# Designing a minibinder for a Streptomyces pentapeptide repeat protein

The target is a pentapeptide repeat-containing protein from Streptomyces, possibly a single domain of it.

Target sequence: MARCNFKYATLDVADFSGGALVLSDLSGARTRSANFSNTLLSGSNFSRAHMEGVNLTDARLGTRGSGARQVAAANLTDASLQSANLTRADLRGVNLTRAVLNGANLTDANLAGASLRGANLANNVYNDHVSLNAADLRGADLRGVDFSSADLRGADLSGAKLTGAQFKGAKVDKNTRGMPAS

Starting minibinder sequence: MVTVTIKFKALDSDESVEVEVKLKDGDSATHTFTLKSGSTITVTVTKKDGSDEVDIDVEMSDNAKLKITILVED

Co-folded model of the target and the binder:
């Protein structure tokens, strides 16, 4: 198993799809429009990375394994993920604190136990909404997050920390769970 | 001892470069590739003592469009 050091690397449009970068350091890297689809990324550090338009479809960033063999979730603190595709990504326990997620697609993503404190979920410059359609947000830390532009249809927020979160304007439906009482 | 194979394949041409290195504990190897575009890739691979894990440092001079494949074998 290789621990790769790509700290501050220029990796725009690089293709890592189908591979593994477990416990790797991509902090401060530029990965705009890079392809990490189907990539095993548990334990990797993307803090402060520039990942606009990145493809993380079906990527596995969440906590992996159990007991002494457990690998922690990836760190995306302060990452620029504007317009990223995170469809069906495993993001369980991932740190997205202060991440810029403008216009990101998190449809069907598993964000159980993730932290979104301080994350930006506004539209991108093309007025695309953040999609959390059918996302699993159970137990996530969503305090202070502004969901007013987000699509939460089918999302499950059960057990999430919601103090200060704003939901007026969010798209919801009969399948959205765990919303605060008005 | 581990064998590390790193391949860089251009996404917009047939160009590819590849390195295979064999490392014992504490060994380090550095390779620099120059692509036809003039872009450079410098790869340093280090095997740490007492571990099958390797550190792979990649420095690229610009935004080359590459598929990157990394394989580590005992």
């Amino acid at each position: 198993m290789a621990r790769c050091n790509f700290k501050y690397a220029t990796l725009d449009v690089a293709d890592f799809s189908g591979g593994a970068l477990v416990l790797s350091d991509l902090s401060g890297a530029r990965t705009r429009s890079a392809n990490f689809s189907n990539t095993l990324l548990s334990g990797s550090n993307f803090s402060r990375a520039h990942m606009e338009g990145v493809n993380l479809t079906d990527a596995r960033l969440g906590t992996r394994g159990s007991g002494a063999r457990q690998v922690a979730a990836a760190n995306l603190t302060d990452a620029s993920l504007q317009s990223a595709n995170l469809t069906r990504a495993d993001l369980r326990g991932v740190n997205l604190t202060r991440a810029v997620l403008n216009g990101a697609n998190l449809t069907d993503a598993n964000l159980a136990g993730a932290s979104l404190r301080g994350a930006n979920l506004a539209n991108n410059v093309y007025n695309d909404h953040v999609s959390l359609n059918a996302a699993d947000l159970r137990g996530a830390d969503l305090r202070g997050v502004d969901f007013s532009s987000a699509d939460l249809r089918g999302a499950d927020l059960s057990g999430a920390k919601l103090t200060g979160a704003q939901f007026k304007g969010a798209k919801v439906d009969k399948n959205t769970r765990g919303m605060p009482a008005s | 001892m581990v064998t590390v194979t790193i391949k860089f394949k251009a996404l917009d041409s047939d160009e590819s470069v590849e390195v295979e290195v064999k490392l014992k504990d504490g060994d380090s190897a550095t390779h620099t590739f120059t692509l036809k575009s003039g872009s450079t890739i410098t790869v340093t691979v280090t095997k740490k003592d007492g571990s099958d894990e390797v550190d792979i440092d990649v420095e690229m001079s610009d935004n080359a469009k590459l598929k990157i494949t990394i394989l580590v074998e005992d």

All structures and binding effects here are computational predictions, with no experimental measurements behind them.

## Step 1: Glu53Ile, Val54Ala and Met60Leu

What do Glu53Ile, Val54Ala and Met60Leu do together in the binder's fifth strand?

Prediction: Affinity rises, and all three mutations are carried forward. Ile53 packs on target Ala2 and Arg3, giving up the glutamate's salt bridge to Arg3, which binder Asp55 takes over. Ala54 keeps its backbone hydrogen bond to target Arg3 and adds one to Met1. Leu60, like the methionine, only grazes the target. Better strand pairing may explain the gain, but no single mutation can be credited.

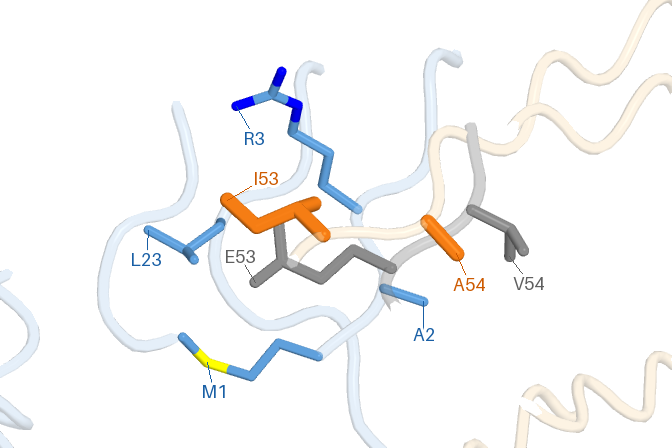
Val54Ala and Glu53Ile beside target Met1, Ala2, Arg3 and Leu23, with old side chains gray, new ones orange and target residues blue. Only one of the repeated predictions is pictured each time, with dashes for its possible hydrogen bonds; the text counts only contacts that most of the models share.

## Step 2: Leu60Tyr

How does Leu60Tyr, farther along that strand, affect binding?

Prediction: Binding is far weaker, and no reliable complex emerges. Leu60 lies just within reach of target Thr10 and Leu11, where a larger, polar-tipped ring may not fit.

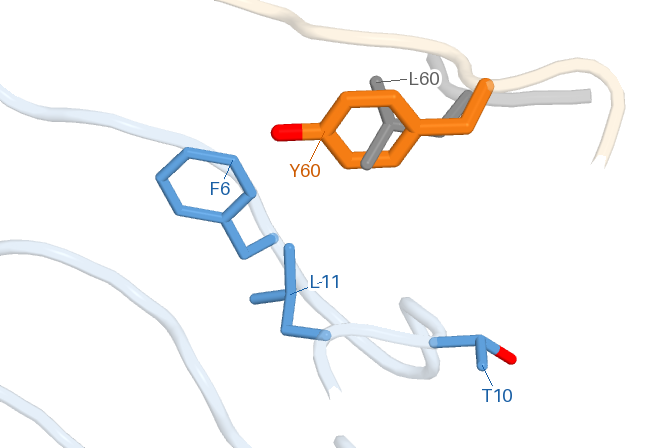
Leu60Tyr with target Phe6, Thr10 and Leu11.

## Step 3: Asp55Trp, Asp57Ser and Val58Gln

What follows from Asp55Trp, Asp57Ser and Val58Gln in the middle of strand 5?

Prediction: Affinity falls sharply, leaving the binding mode uncertain. In the running best, Asp55 pairs with target Arg3, Asp57 hydrogen-bonds to target Asn5, and Val58 rests on target Phe6. Losing a charge, shortening a polar side chain or making a hydrophobic site polar could each contribute.

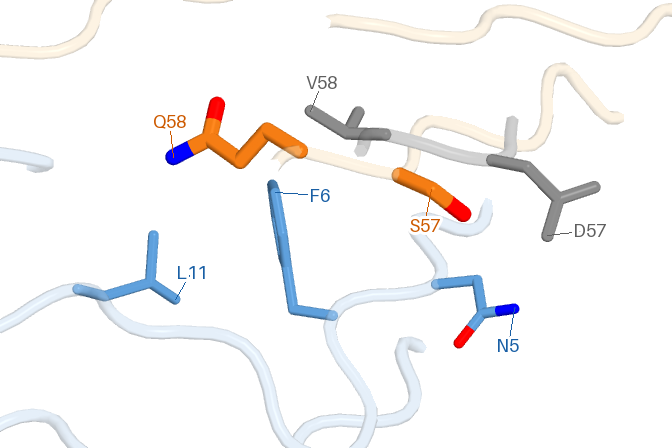
Val58Gln and Asp57Ser near target Asn5, Phe6 and Leu11.

## Step 4: Leu11Pro

What does Leu11Pro do in a binder loop?

Prediction: The variant is a much poorer predicted binder, with no dependable pose. Binder Leu11 only brushes target Val13 and Asp15, so lost contacts explain little. Proline restricts the backbone and may distort the loop.

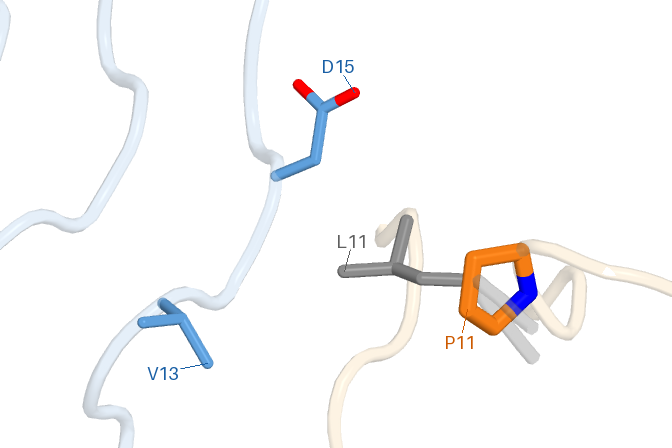
Leu11Pro beside target Val13 and Asp15.

## Step 5: Asn63Trp

How does Asn63Trp fare in the loop between strands 5 and 6?

Prediction: It scores below the running best. Asn63 packs on target Thr10, whereas tryptophan also reaches Asp12 and Val13 and hydrogen-bonds to the Asp12 backbone. The wider contact leaves the decline unexplained.

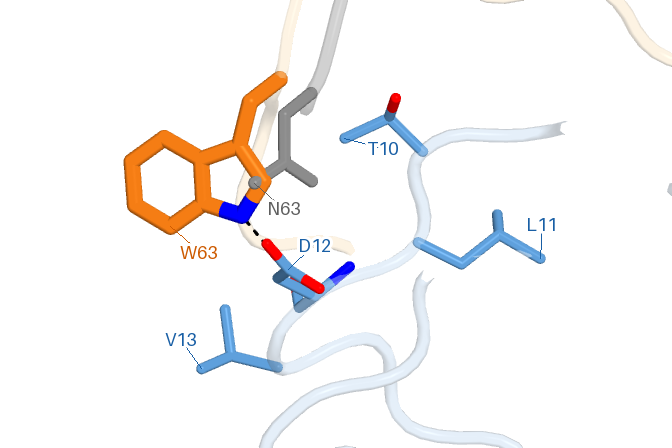
Asn63Trp with target Thr10, Leu11, Asp12 and Val13.

## Step 6: Leu11Met, Ala54Leu and Asp62Asn

What happens when Ala54Leu in strand 5 joins the loop mutations Leu11Met and Asp62Asn?

Prediction: Affinity decreases steeply, and the binder cannot be placed with confidence. Binder Leu11 and Asp62 hardly meet the target, while Ala54 sits against target Ala2 and bonds to the backbone on either side. Leucine might crowd that pairing, though the mutations' effects cannot be separated.

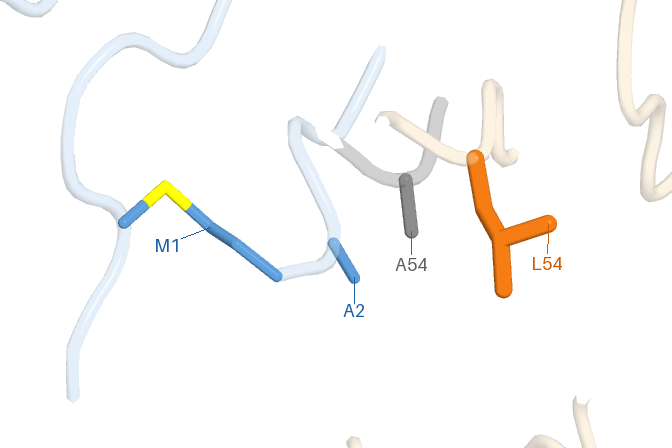
Ala54Leu next to target Met1 and Ala2.

## Step 7: Asp57Leu, Lys65Leu and Val72Tyr

Where do Asp57Leu in strand 5, Lys65Leu in a loop and Val72Tyr in strand 6 take the design?

Prediction: Binding is weaker. Leu65 still packs on target Val13, and Tyr72 on target Met1 and Ala2. Leu57 touches target Asn5 but cannot make the aspartate's hydrogen bond, one possible cause of the decline.

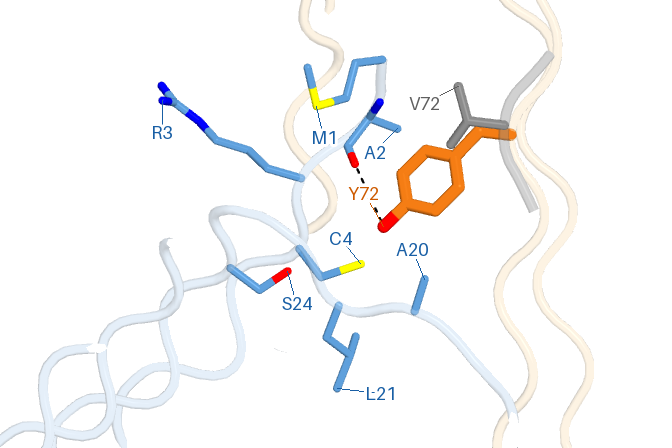
Val72Tyr among target Met1, Ala2, Arg3, Cys4, Ala20, Leu21 and Ser24.

## Step 8: Asp57Tyr

What is the effect of Asp57Tyr alone?

Prediction: Affinity falls. Tyrosine, like leucine before it, replaces the hydrogen bond to target Asn5 with packing. This single mutation suggests that the target's amide prefers the aspartate as its partner.

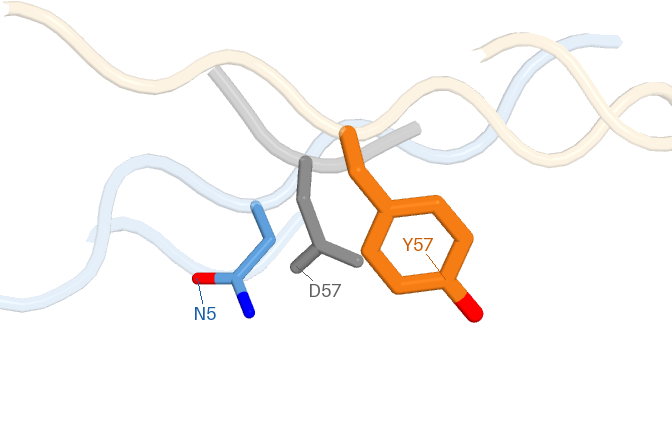
Asp57Tyr beside target Asn5.

## Step 9: Ile68Val

Does Ile68Val, which trims a carbon from a strand 6 side chain, matter?

Prediction: The variant is a poorer predicted binder. Valine keeps the backbone bond to target Asp15 and the packing on Phe16, but no longer reaches Phe6. Binder Lys67 also loses its bond to the target Ser17 backbone, although Leu60 now packs on target Leu11. Isoleucine probably fills the space between the phenylalanines better.

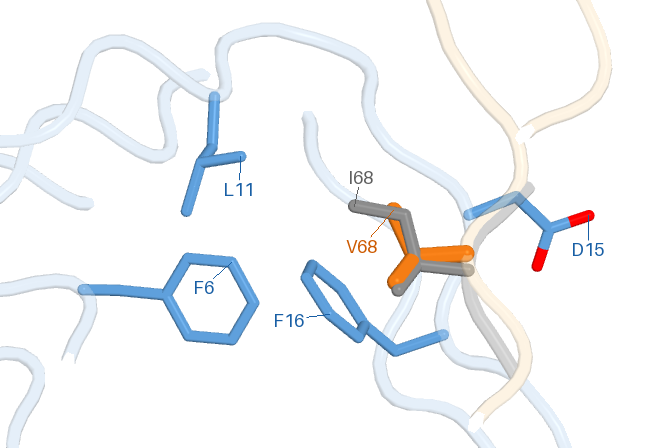
Ile68Val with target Phe6, Leu11, Asp15 and Phe16.

## Step 10: Leu11Tyr

How does the binder's loop respond to Leu11Tyr?

Prediction: Affinity decreases. Tyrosine turns a glancing contact into hydrogen bonds with the backbone of target Val13 and Asp15, and packs on Asp15. Meanwhile, binder Lys67 loses its bond to the target Ser17 backbone, so the new contacts may come at a neighbor's expense.

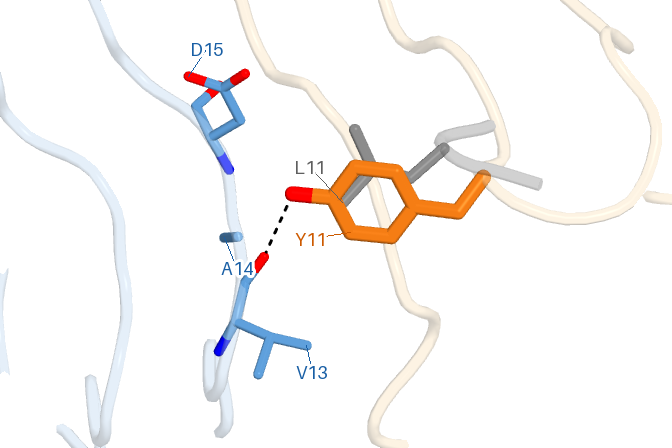
Leu11Tyr near target Val13, Ala14 and Asp15.

## Step 11: Lys67Arg

What comes of Lys67Arg, which preserves a positive charge on strand 6?

Prediction: Binding is stronger, and this becomes the running best. Arginine retains the packing and salt bridge with target Asp15 and the bond to the Ser17 backbone, and adds a further hydrogen bond to Ser17. Binder Leu60 also settles against target Leu11. The broad guanidinium group seems well suited to engaging an acid and a serine at once.

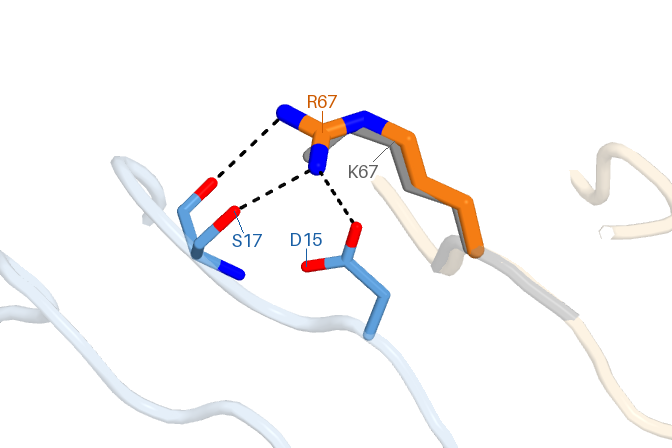
Lys67Arg with target Asp15 and Ser17.

## Step 12: Val58Phe

What does Val58Phe change in strand 5?

Prediction: Affinity increases, and the mutation is kept. Valine packs on target Phe6, while phenylalanine covers both Cys4 and Phe6, and the backbone bond to target Asn5 seen in earlier models returns. The ring plausibly buries more of this hydrophobic patch.

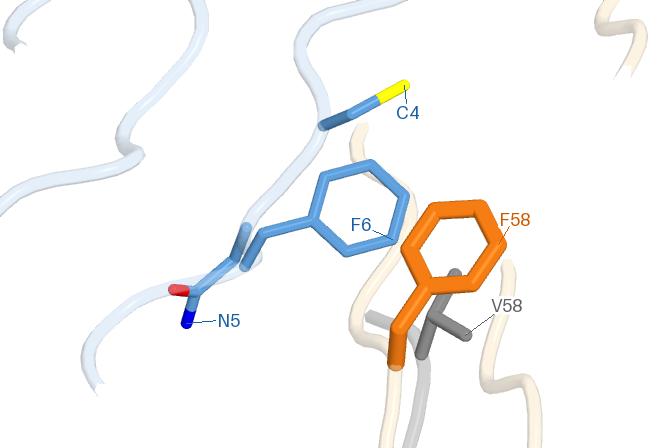
Val58Phe beside target Cys4, Asn5 and Phe6.

## Step 13: Leu11Gln, Asp55Glu and Asp57Glu

How do Leu11Gln in the loop and Asp55Glu and Asp57Glu in strand 5 combine?

Prediction: The design scores far below the running best. Gln11 gains a hydrogen bond to the target Val13 backbone, but Glu55 loses the salt bridge to target Arg3, and Glu57 merely packs on target Asn5. Binder Asp52 also loses its backbone bond to target Met1. The acids' length may matter as well as their charge, though Gln11 could share the blame.

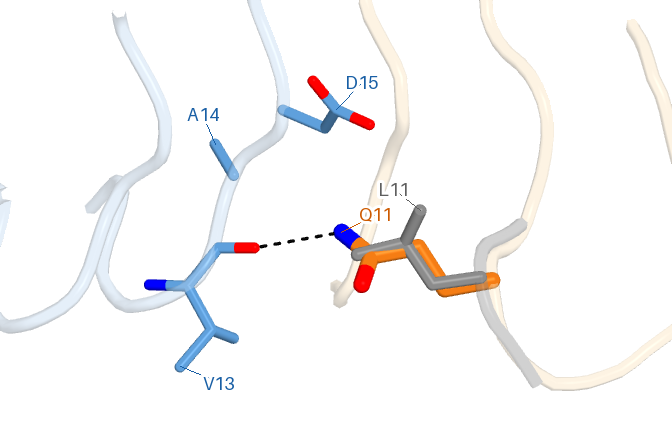
Leu11Gln near target Val13, Ala14 and Asp15.

## Step 14: Ile53Tyr

What difference does Ile53Tyr make near the start of strand 5?

Prediction: Affinity is essentially unchanged, so Ile53 stays. Both side chains pack on target Met1 and Arg3. Tyrosine also reaches target Leu23, but binder Asp52 loses its backbone bond to Met1, and these effects may cancel.

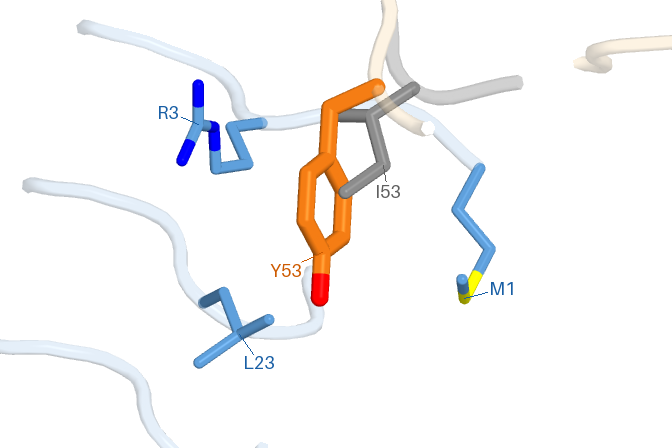
Ile53Tyr with target Met1, Arg3 and Leu23.

## Step 15: Asp52Gln, Arg67Glu and Ile68Met

What results from Asp52Gln in a loop, with Arg67Glu and Ile68Met in strand 6?

Prediction: Binding is much weaker, with no trustworthy pose. In the running best, Asp52 bonds to the target Met1 backbone, Arg67 pairs with target Asp15, and Ile68 packs on target Phe16. Glutamate would put like charges together at Asp15, a plausible cause, but it is not tested alone.

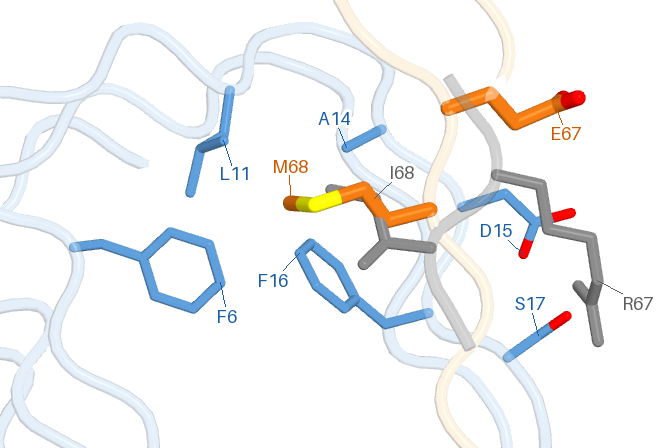
Ile68Met and Arg67Glu near target Phe6, Leu11, Ala14, Asp15, Phe16 and Ser17.

## Step 16: Ile70Gly

How does strand 6 respond to Ile70Gly?

Prediction: Affinity drops greatly, and the complex is no longer reliably modelled. Ile70 packs on target Cys4. Glycine removes that side chain, and its flexibility may also loosen the binder's strand.

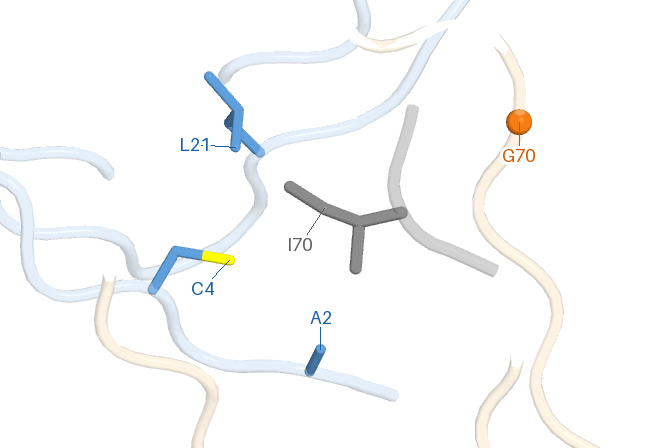
Ile70Gly, overlaid on the earlier design's pose, with target Ala2, Cys4 and Leu21.

## The resulting design

The overall best comes from step 12 and carries Glu53Ile, Val54Ala, Val58Phe, Met60Leu and Lys67Arg. Its predicted affinity is far above that of the starting design, and its interface is modelled with confidence.

Final sequence: MVTVTIKFKALDSDESVEVEVKLKDGDSATHTFTLKSGSTITVTVTKKDGSDIADIDFELSDNAKLRITILVED

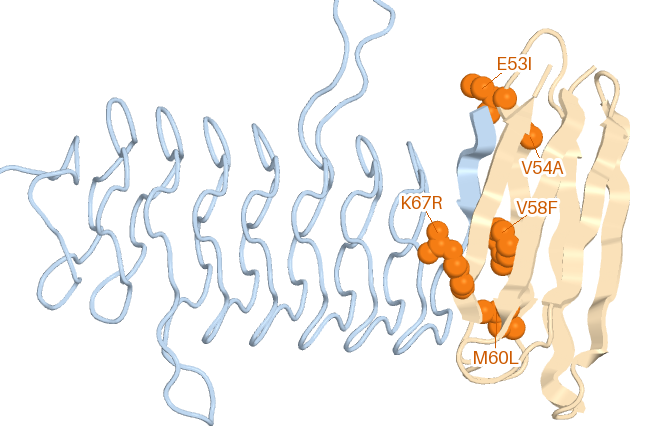
The final complex, with the target pale blue, the binder pale orange and side chains that differ from the start as orange spheres.

## What this target wants from a binder

The predictions favor backbone pairing along two stretches: binder positions 52, 54, 56 and 58 with target Met1, Arg3 and Asn5, and binder positions 66 and 68 with target Asp15.

Hydrophobic side chains are favored alongside this pairing. Binder Ile56, Phe58 and Ile70 cover target Cys4, Ile68 meets target Phe16, and Leu60 rests on target Leu11. Position 53 accepts isoleucine or tyrosine. Small Ala54 appears suitable, though it is never tested alone.

For polar contacts, the predictions favor short aspartates at binder positions 55 and 57, facing target Arg3 and Asn5, and arginine at 67, spanning target Asp15 and Ser17.

They disfavor shrinking binder Ile68 or Ile70, placing tyrosine at 57 or 60 or tryptophan at 63, and exchanging binder Leu11 for proline or tyrosine. An acid at 67 is probably best avoided too. Extra contacts from the loops bring no predicted gain in these variants, and every improvement comes from mutations in the two pairing strands.